# Redesigning a nanobody against a bacterial DUF600 family protein

Target, a bacterial DUF600 family protein (possibly a single domain): MIDIPYQSIFNTLQEVLPDDWHKVVFYAQYGENSYSMKYFVDSGDGVYTECFKLKGISKKDIIKAFAVIDSQIMPVRKELSKKDTWYVMTLIVDDEGNFKADYEYEDISEDSIGYYQRWKEKYLNQ

Starting nanobody, numbered sequentially rather than by an antibody scheme: QVQLVESGGGLVQAGGSLRLSCGASGTGFIMYLMGWYRQASGKQRELVASITKDGNTLYADSVKGRFTISRDNAKNTVYLQMNSLKPEDTAVYYCKAINADGDMFFVYWGQGTQVTVSS

A model of the two together, with the target as the first chain:
């Protein structure tokens, strides 16, 4: 039985959220031996701020949090069958505890930039 | 596709030396950070050493004074010189690299190379 540890992931992410966060959208892309992560924070005004532009939160701390999150995801993902292996996870959490996880099962590694632009439009209305 | 290829692992007696190499291919970007992690059987993967593109290094306490990390930015290659090896250094050693592509950071891992230090 292989479950993504959503609570542990969010606990780690909380360490790098501004105090006034309202909603966070977390992006985790995986390749065969790689990952790319990013998150976006809405502080209540409907405008998302990219994680590397958040005030008071250093890039170094964000990258460390991503490494911890990867350590929580990678062992679980590696045990998935080929059919069940996902390539992007989108985690959406708000300050009321509402939670959603969406998965992309198509390998998007050859179209990462294009996929990411479509992802931003879908999840961030951008 | 970016790929990391490690080499230089093997079996060595305690007190001996090994030099690991890891090259990154499939990218035109100089890696922001390159480094080495290791994982002993039944343990979590741990940082051994890292080096930024500007040459700033970080070492785990357990290897300070024995291991030296260096890099060649033109080749996107990182090296780990391991001296005075101990049985507790036995592990699979993984290369890690971070690069930027647009406004995204990508983290890459190699497949690992086994280092075995016998008494």
């Amino acid at each position: 039985m292989i479950d993504i540890p959503y609570q542990s992931i969010f606990n780690t992410l909380q360490e790098v959220l501004p105090d006034d966060w309202h909603k966070v959208v977390f992006y985790a892309q995986y390749g065969e031996n790689s990952y790319s992560m990013k998150y976006f924070v809405d502080s209540g005004d409907g405008v998302y701020t990219e994680c590397f532009k958040l005030k008071g939160i250093s890039k170094k701390d964000i990258i460390k949090a991503f490494a911890v999150i990867d350590s929580q995801i990678m062992p679980v993902r590696k045990e998935l069958s080929k059919k069940d292996t996902w390539y992007v996870m989108t985690l959406i959490v708000d300050d009321e505890g509402n939670f959603k996880a969406d998965y992309e099962y198509e390998d998007i590694s050859e179209d990462s930039i294009g996929y990411y632009q479509r992802w931003k439009e879908k999840y961030l209305n951008q | 596709q970016v790929q990391l290829v490690e080499s230089g692992g093997g079996l060595v007696q305690a007190g001996g030396s090994l030099r690991l190499s890891c090259g990154a291919s499939g990218t035109g970007f100089i890696m922001y950070l390159m480094g080495w992690y290791r994982q002993a059987s039944g343990k979590q993967r741990e940082l051994v050493a890292s080096i930024t593109k500007d040459g700033n290094t970080l070492y785990a306490d357990s290897v300070k004074g024995r291991f030296t990390i260096s890099r060649d930015n033109a080749k996107n290659t990182v090296y780990l010189q391991m001296n005075s090896l101990k049985p507790e250094d036995t592990a699979v050693y993984y290369c890690k690299a971070i690069n930027a592509d647009g406004d995204m950071f990508f983290v890459y891992w190699g497949q690992g190379t086994q280092v075995t230090v016998s008494s």

All structures and binding changes described here were predicted, not measured.

## 1. D101A+D103Y

For this mutant of the binder's CDR3 loop, we'd expect far weaker binding than for the starting design, which served as the current lead. Asp101 had only grazed the target's Ile113, whereas Asp103 had formed a salt bridge and a backbone hydrogen bond with the target's Lys38. The mutant could not be placed reliably. Losing the charge pair was a plausible cause, though the two changes were not separated.

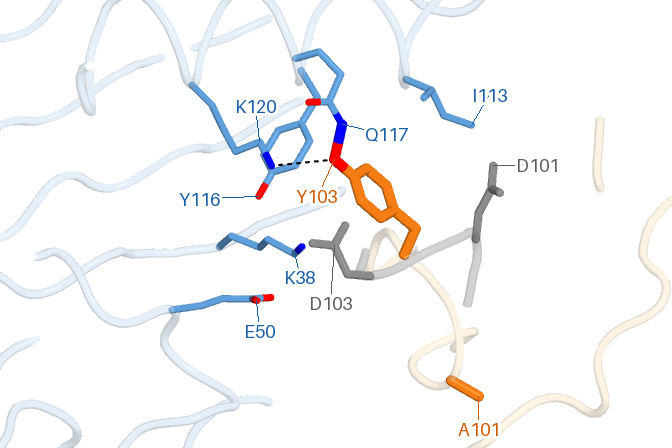
D101A+D103Y near the target's Lys38, Glu50 and Ile113, with old side chains gray, new ones orange and target residues blue. The close-ups each come from a single predicted structure, whose polar contacts are dashed; the text follows the consensus of the predictions, so the two can differ.

## 2. V107S+Y108G

This CDR3 mutant's predicted affinity was far below the current lead's. Val107 had lain against the target's Tyr35, bonded backbone to backbone, and Tyr108 had rested on the target's Ser34. No dependable complex emerged. Both changes removed nonpolar surface, and glycine may also have loosened a segment that paired with a target strand.

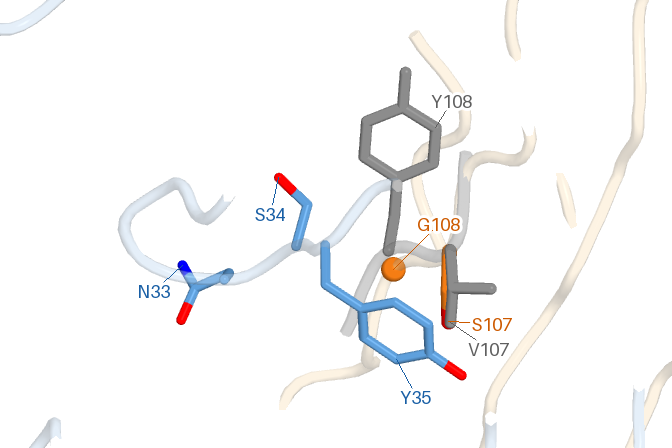
V107S+Y108G beside the target's Asn33, Ser34 and Tyr35.

## 3. I98A+Y108R

With these CDR3 changes, the predicted verdict was little change in binding. Ala98 gave up isoleucine's marginal contact with the target's Ile63, while Arg108 covered Ser34 as tyrosine had. Elsewhere, the binder's Asp101 gained a salt bridge to the target's Lys59, but its Phe105 lost contact with Lys59 and a hydrogen bond to Ser36. Gains and losses may have cancelled.

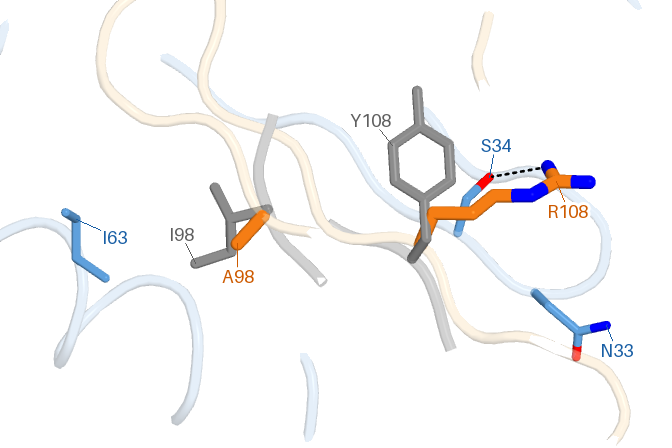
I98A+Y108R with the target's Asn33, Ser34 and Ile63.

## 4. F105Q+Y108R

This pair was flagged for a possible large loss of affinity. In the current lead, CDR3's Phe105 had leaned on the target's helical residues Phe52 and Lys59, and Tyr108 on Ser34. The mutant found no convincing binding position. Since Arg108 had been tolerated in mutant 3, suspicion fell on putting polar glutamine where a hydrophobic ring had been.

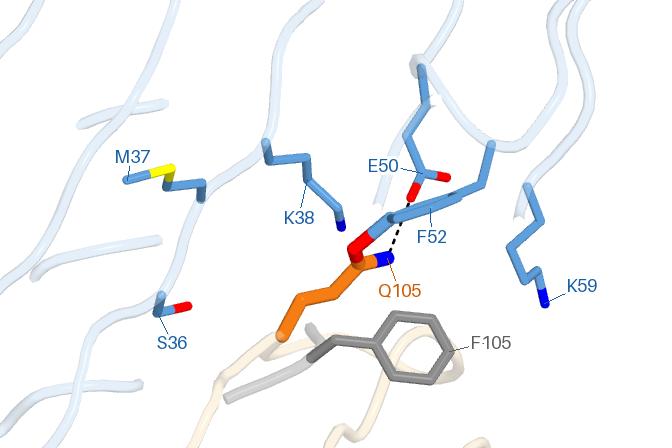
F105Q near the target's Ser36, Phe52 and Lys59.

## 5. D103H+F105L

These changes were expected to weaken the complex. Histidine removed the negative charge facing the target's Lys38, and leucine replaced the ring that had met Phe52 and Lys59. The modelled arrangement was too uncertain to reveal new contacts or show which change mattered.

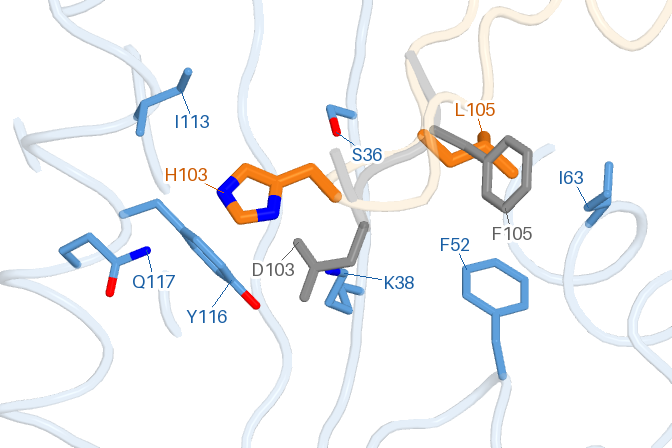
D103H+F105L with the target's Ser36, Lys38, Phe52 and Ile63.

## 6. F105L+F106W

F105L+F106W improved predicted binding and became the current lead. Leu105 kept the backbone hydrogen bond to the target's Ser36 and settled against Ile63 instead of Phe52 and Lys59. Next along CDR3, Phe106 had covered only Ser36, but tryptophan's larger ring also reached Gln29, Ser34 and Tyr35. Broader coverage of these strands may have helped. Leucine's acceptance here also cast suspicion on D103H in mutant 5.

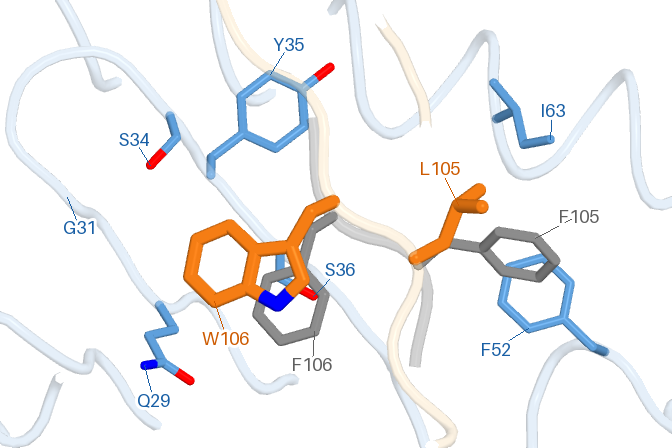
F105L+F106W against the target's Gln29, Ser34, Tyr35, Ser36 and Ile63.

## 7. L105A+V107I

We'd expect this mutant to bind far more weakly than the current lead. Leu105 had touched the target's Ile63 and Val107 its Tyr35, but the new complex could not be modelled with confidence. Alanine was probably too short to fill the hydrophobic space at 105, although a contribution from isoleucine could not be excluded.

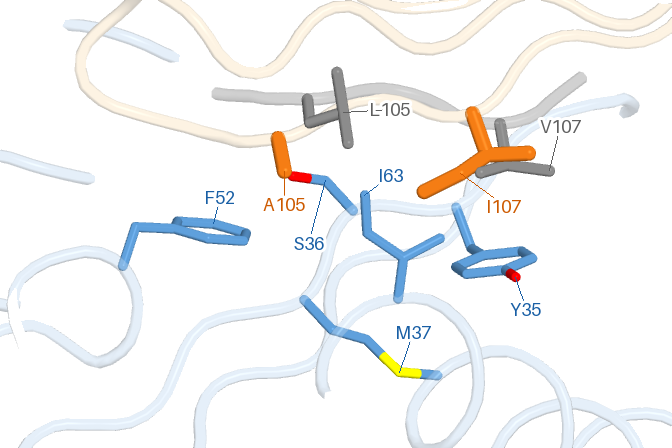
L105A+V107I near the target's Tyr35, Phe52 and Ile63.

## 8. D103T+L105V

This mutant's affinity seemed, by prediction, lower than the current lead's. Thr103 hydrogen-bonded to the target's Lys38 but could not preserve the salt bridge. Val105 retained its backbone bond to Ser36 and touched Phe52 instead of Ile63. The missing charge, the shorter side chain or both could have been responsible.

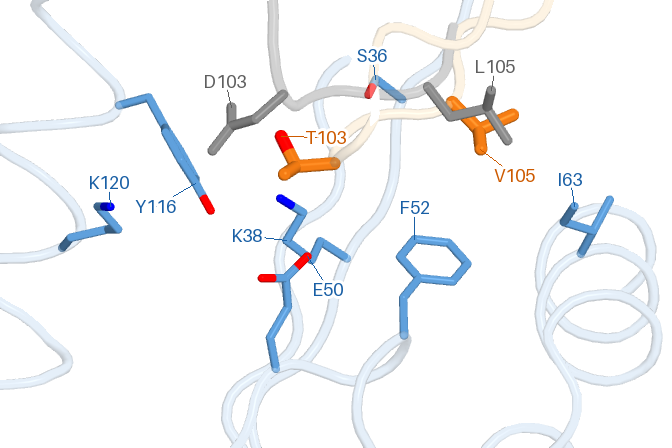
D103T+L105V with the target's Ser36, Lys38, Phe52 and Ile63.

## 9. L105F+Y108L

Once these changes were introduced, computed binding stayed about the same, so neither was kept. Phe105 extended beyond Ile63 to the target's Met37, Phe52 and Phe66, and the binder's Tyr32, in CDR1, met Lys59 and Ile63. Leu108, however, only brushed Asn33 and Ser34, where tyrosine had sat firmly on Ser34. That retreat may have offset the added packing.

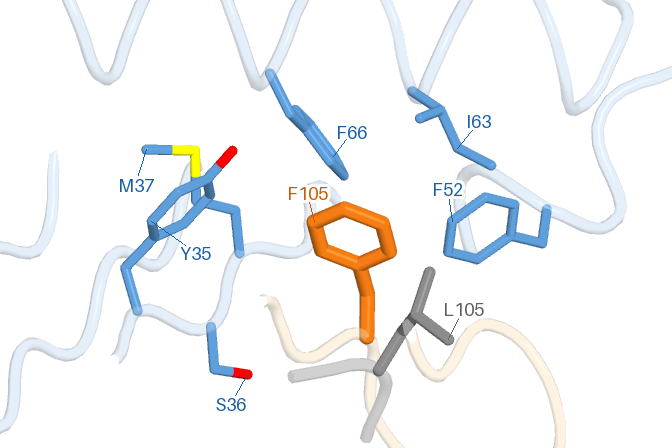
L105F among the target's Met37, Phe52, Ile63 and Phe66.

## 10. D103K+Y108F

The prediction flagged a possible drop in affinity. Phe108 lay on the target's Ser34 just as tyrosine had. Lys103 kept the backbone bond to the target's Lys38 but replaced the salt bridge with a positive charge, making this reversal the likelier cause.

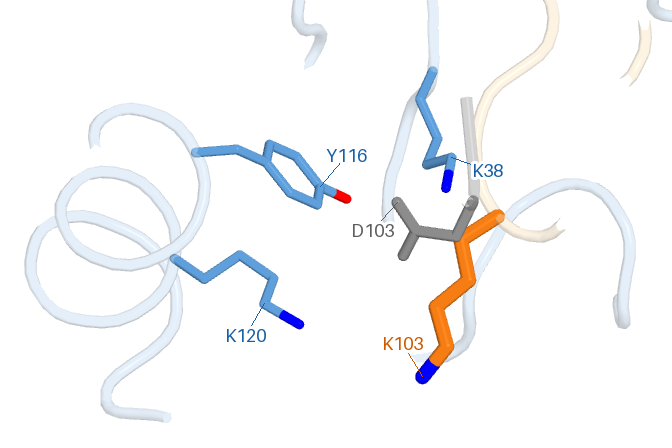
D103K near the target's Lys38, Tyr116 and Lys120.

## 11. D103E+V107M

This pair was expected to leave the complex about as stable as before, and was not carried forward. The longer Glu103 moved its salt bridge from the target's Lys38 to Lys120 and touched Tyr116. Met107 kept valine's contacts with Tyr35 and added Ile63. The binder's Lys96 and Trp109 also gained hydrogen bonds to Tyr35 and Asp70, respectively. These extra contacts did not explain the flat result, but an acid at 103 again appeared acceptable.

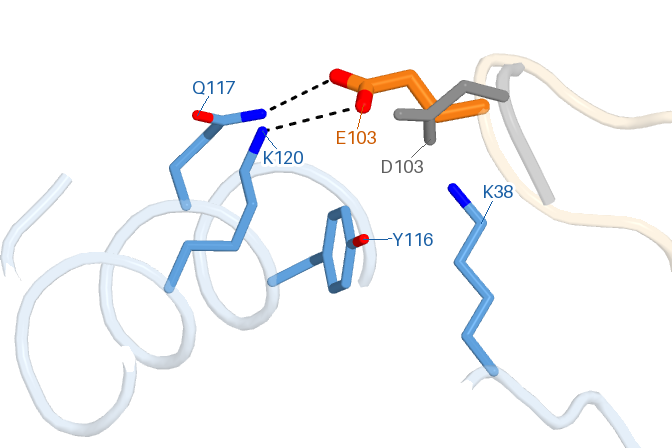
D103E near the target's Lys38, Tyr116 and Lys120.

## 12. L58E+A100L

L58E+A100L strengthened modelled binding and became the current lead. Position 58, in CDR2, had no stable target contact before or after. In CDR3, leucine reached the target's Lys59 where alanine had made no lasting contact, while the binder's Met104 lost touch with Tyr27. Lysine's long hydrocarbon stem offers a packing surface, which may have contributed to the gain.

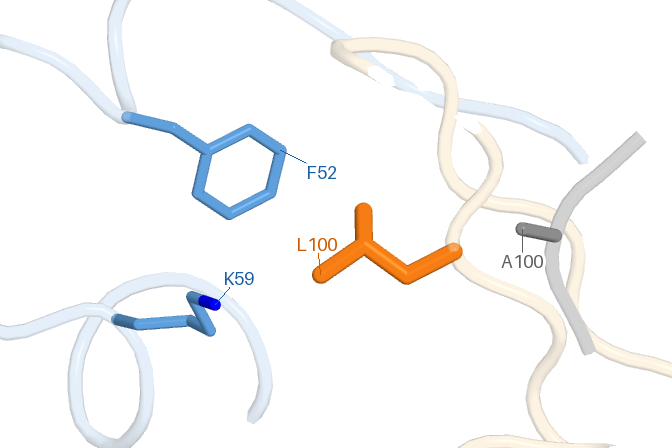
A100L beside the target's Phe52 and Lys59.

## 13. L100A+M104L

For this CDR3 mutant, we'd expect binding on par with the current lead's, and the lead was retained. Ala100 surrendered the contact with the target's Lys59, while Leu104 touched both Tyr27 and Tyr116, where methionine had touched only Tyr116. Either these effects balanced, or Glu58 had mattered more in mutant 12 than its contacts suggested.

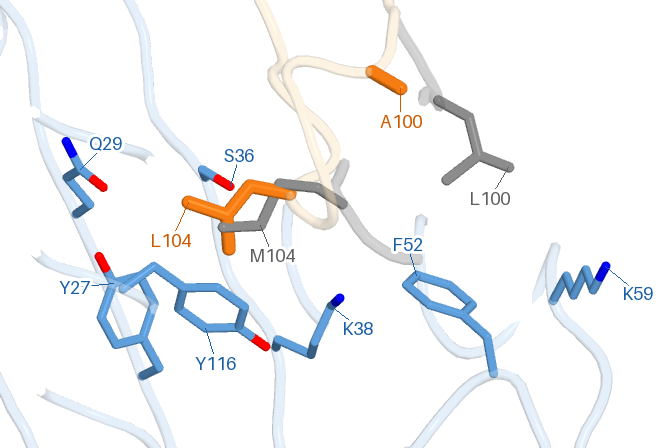
L100A+M104L with the target's Tyr27, Lys59 and Tyr116.

## 14. L100F+V107A

This mutant's computed affinity was far higher, making it the current lead. Phe100 spread across the target's Phe52, Lys59 and Ile63, where leucine had reached only Lys59. Ala107 preserved both the backbone pairing and the packing with Tyr35, which the binder's Lys96 now also touched and hydrogen-bonded. The binder's framework Arg45 came near the target's like-charged Lys78. Covering the helical patch with a ring was an attractive explanation, but neither change was tested alone.

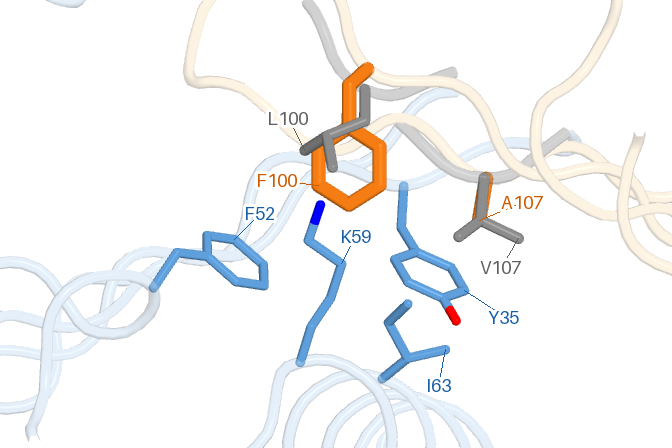
L100F+V107A against the target's Tyr35, Phe52, Lys59 and Ile63.

## 15. F100I+M104F

With these changes, the predicted verdict was impaired binding. Ile100 held the target's Phe52 and Lys59 but lost Ile63. Phe104 added Lys38 to the Tyr27 and Tyr116 contacts methionine made in this lead, while the binder's Asp103 stopped packing against Lys38. Reduced coverage at 100 or crowding around Lys38 might have accounted for the decline.

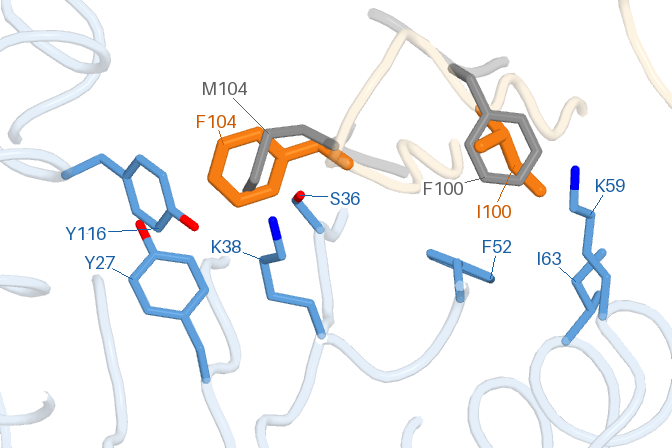
F100I+M104F with the target's Tyr27, Lys38, Phe52, Ile63 and Tyr116.

## 16. F100K+L105I

This pair was flagged for a possible affinity loss. Lys100 abandoned the ring's packing and put a positive charge near the target's Lys59. Ile105 kept Phe52 and Ile63 but lost Phe66, which leucine reached in this lead, and the binder's Asp103 again stopped packing against Lys38. Repulsion and poorer hydrophobic fit were both plausible causes.

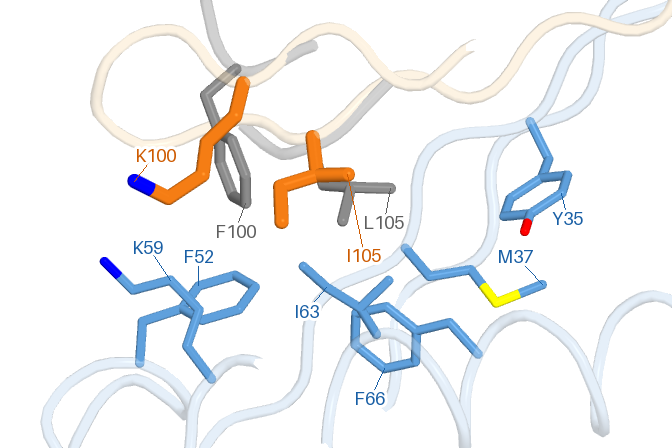
F100K+L105I near the target's Phe52, Lys59, Ile63 and Phe66.

## What this target wants from a binder

Mutant 14 was the best design, predicted to bind far better than the start. It carried L58E+A100F+F105L+F106W+V107A.

Final sequence: QVQLVESGGGLVQAGGSLRLSCGASGTGFIMYLMGWYRQASGKQRELVASITKDGNTEYADSVKGRFTISRDNAKNTVYLQMNSLKPEDTAVYYCKAINFDGDMLWAYWGQGTQVTVSS

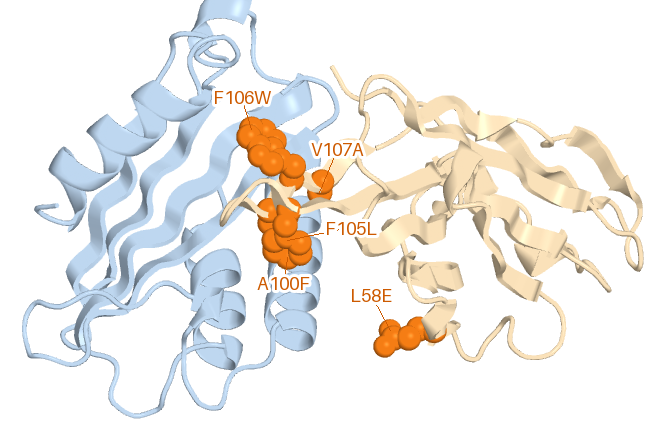
The whole final complex, target pale blue and binder pale orange, with side chains that differ from the start as orange spheres.

The predictions favored a binder whose residues 103 to 109 ran along the target from Lys38 to Asn33, held by backbone hydrogen bonds at 103, 105, 107 and 109. Around that anchor, they favored phenylalanine at 100 and leucine or phenylalanine at 105, covering the target's Phe52, Ile63 and their neighbours. Tryptophan suited 106, over Gln29 and Ser36, and methionine or leucine suited 104, against Tyr27 and Tyr116. Alanine sufficed at 107, while 108 tolerated several large side chains.

The models also favored an acid at 103, near the target's Lys38 and Lys120. In the final complex, the binder's Glu58 paired with the target's Lys60, though its contribution was never isolated.

Because every mutant combined two changes, the cautions remained inferences. The predictions argued against losing the negative charge at 103, lysine at 100, small or polar side chains at 105, and serine at 107 combined with glycine at 108.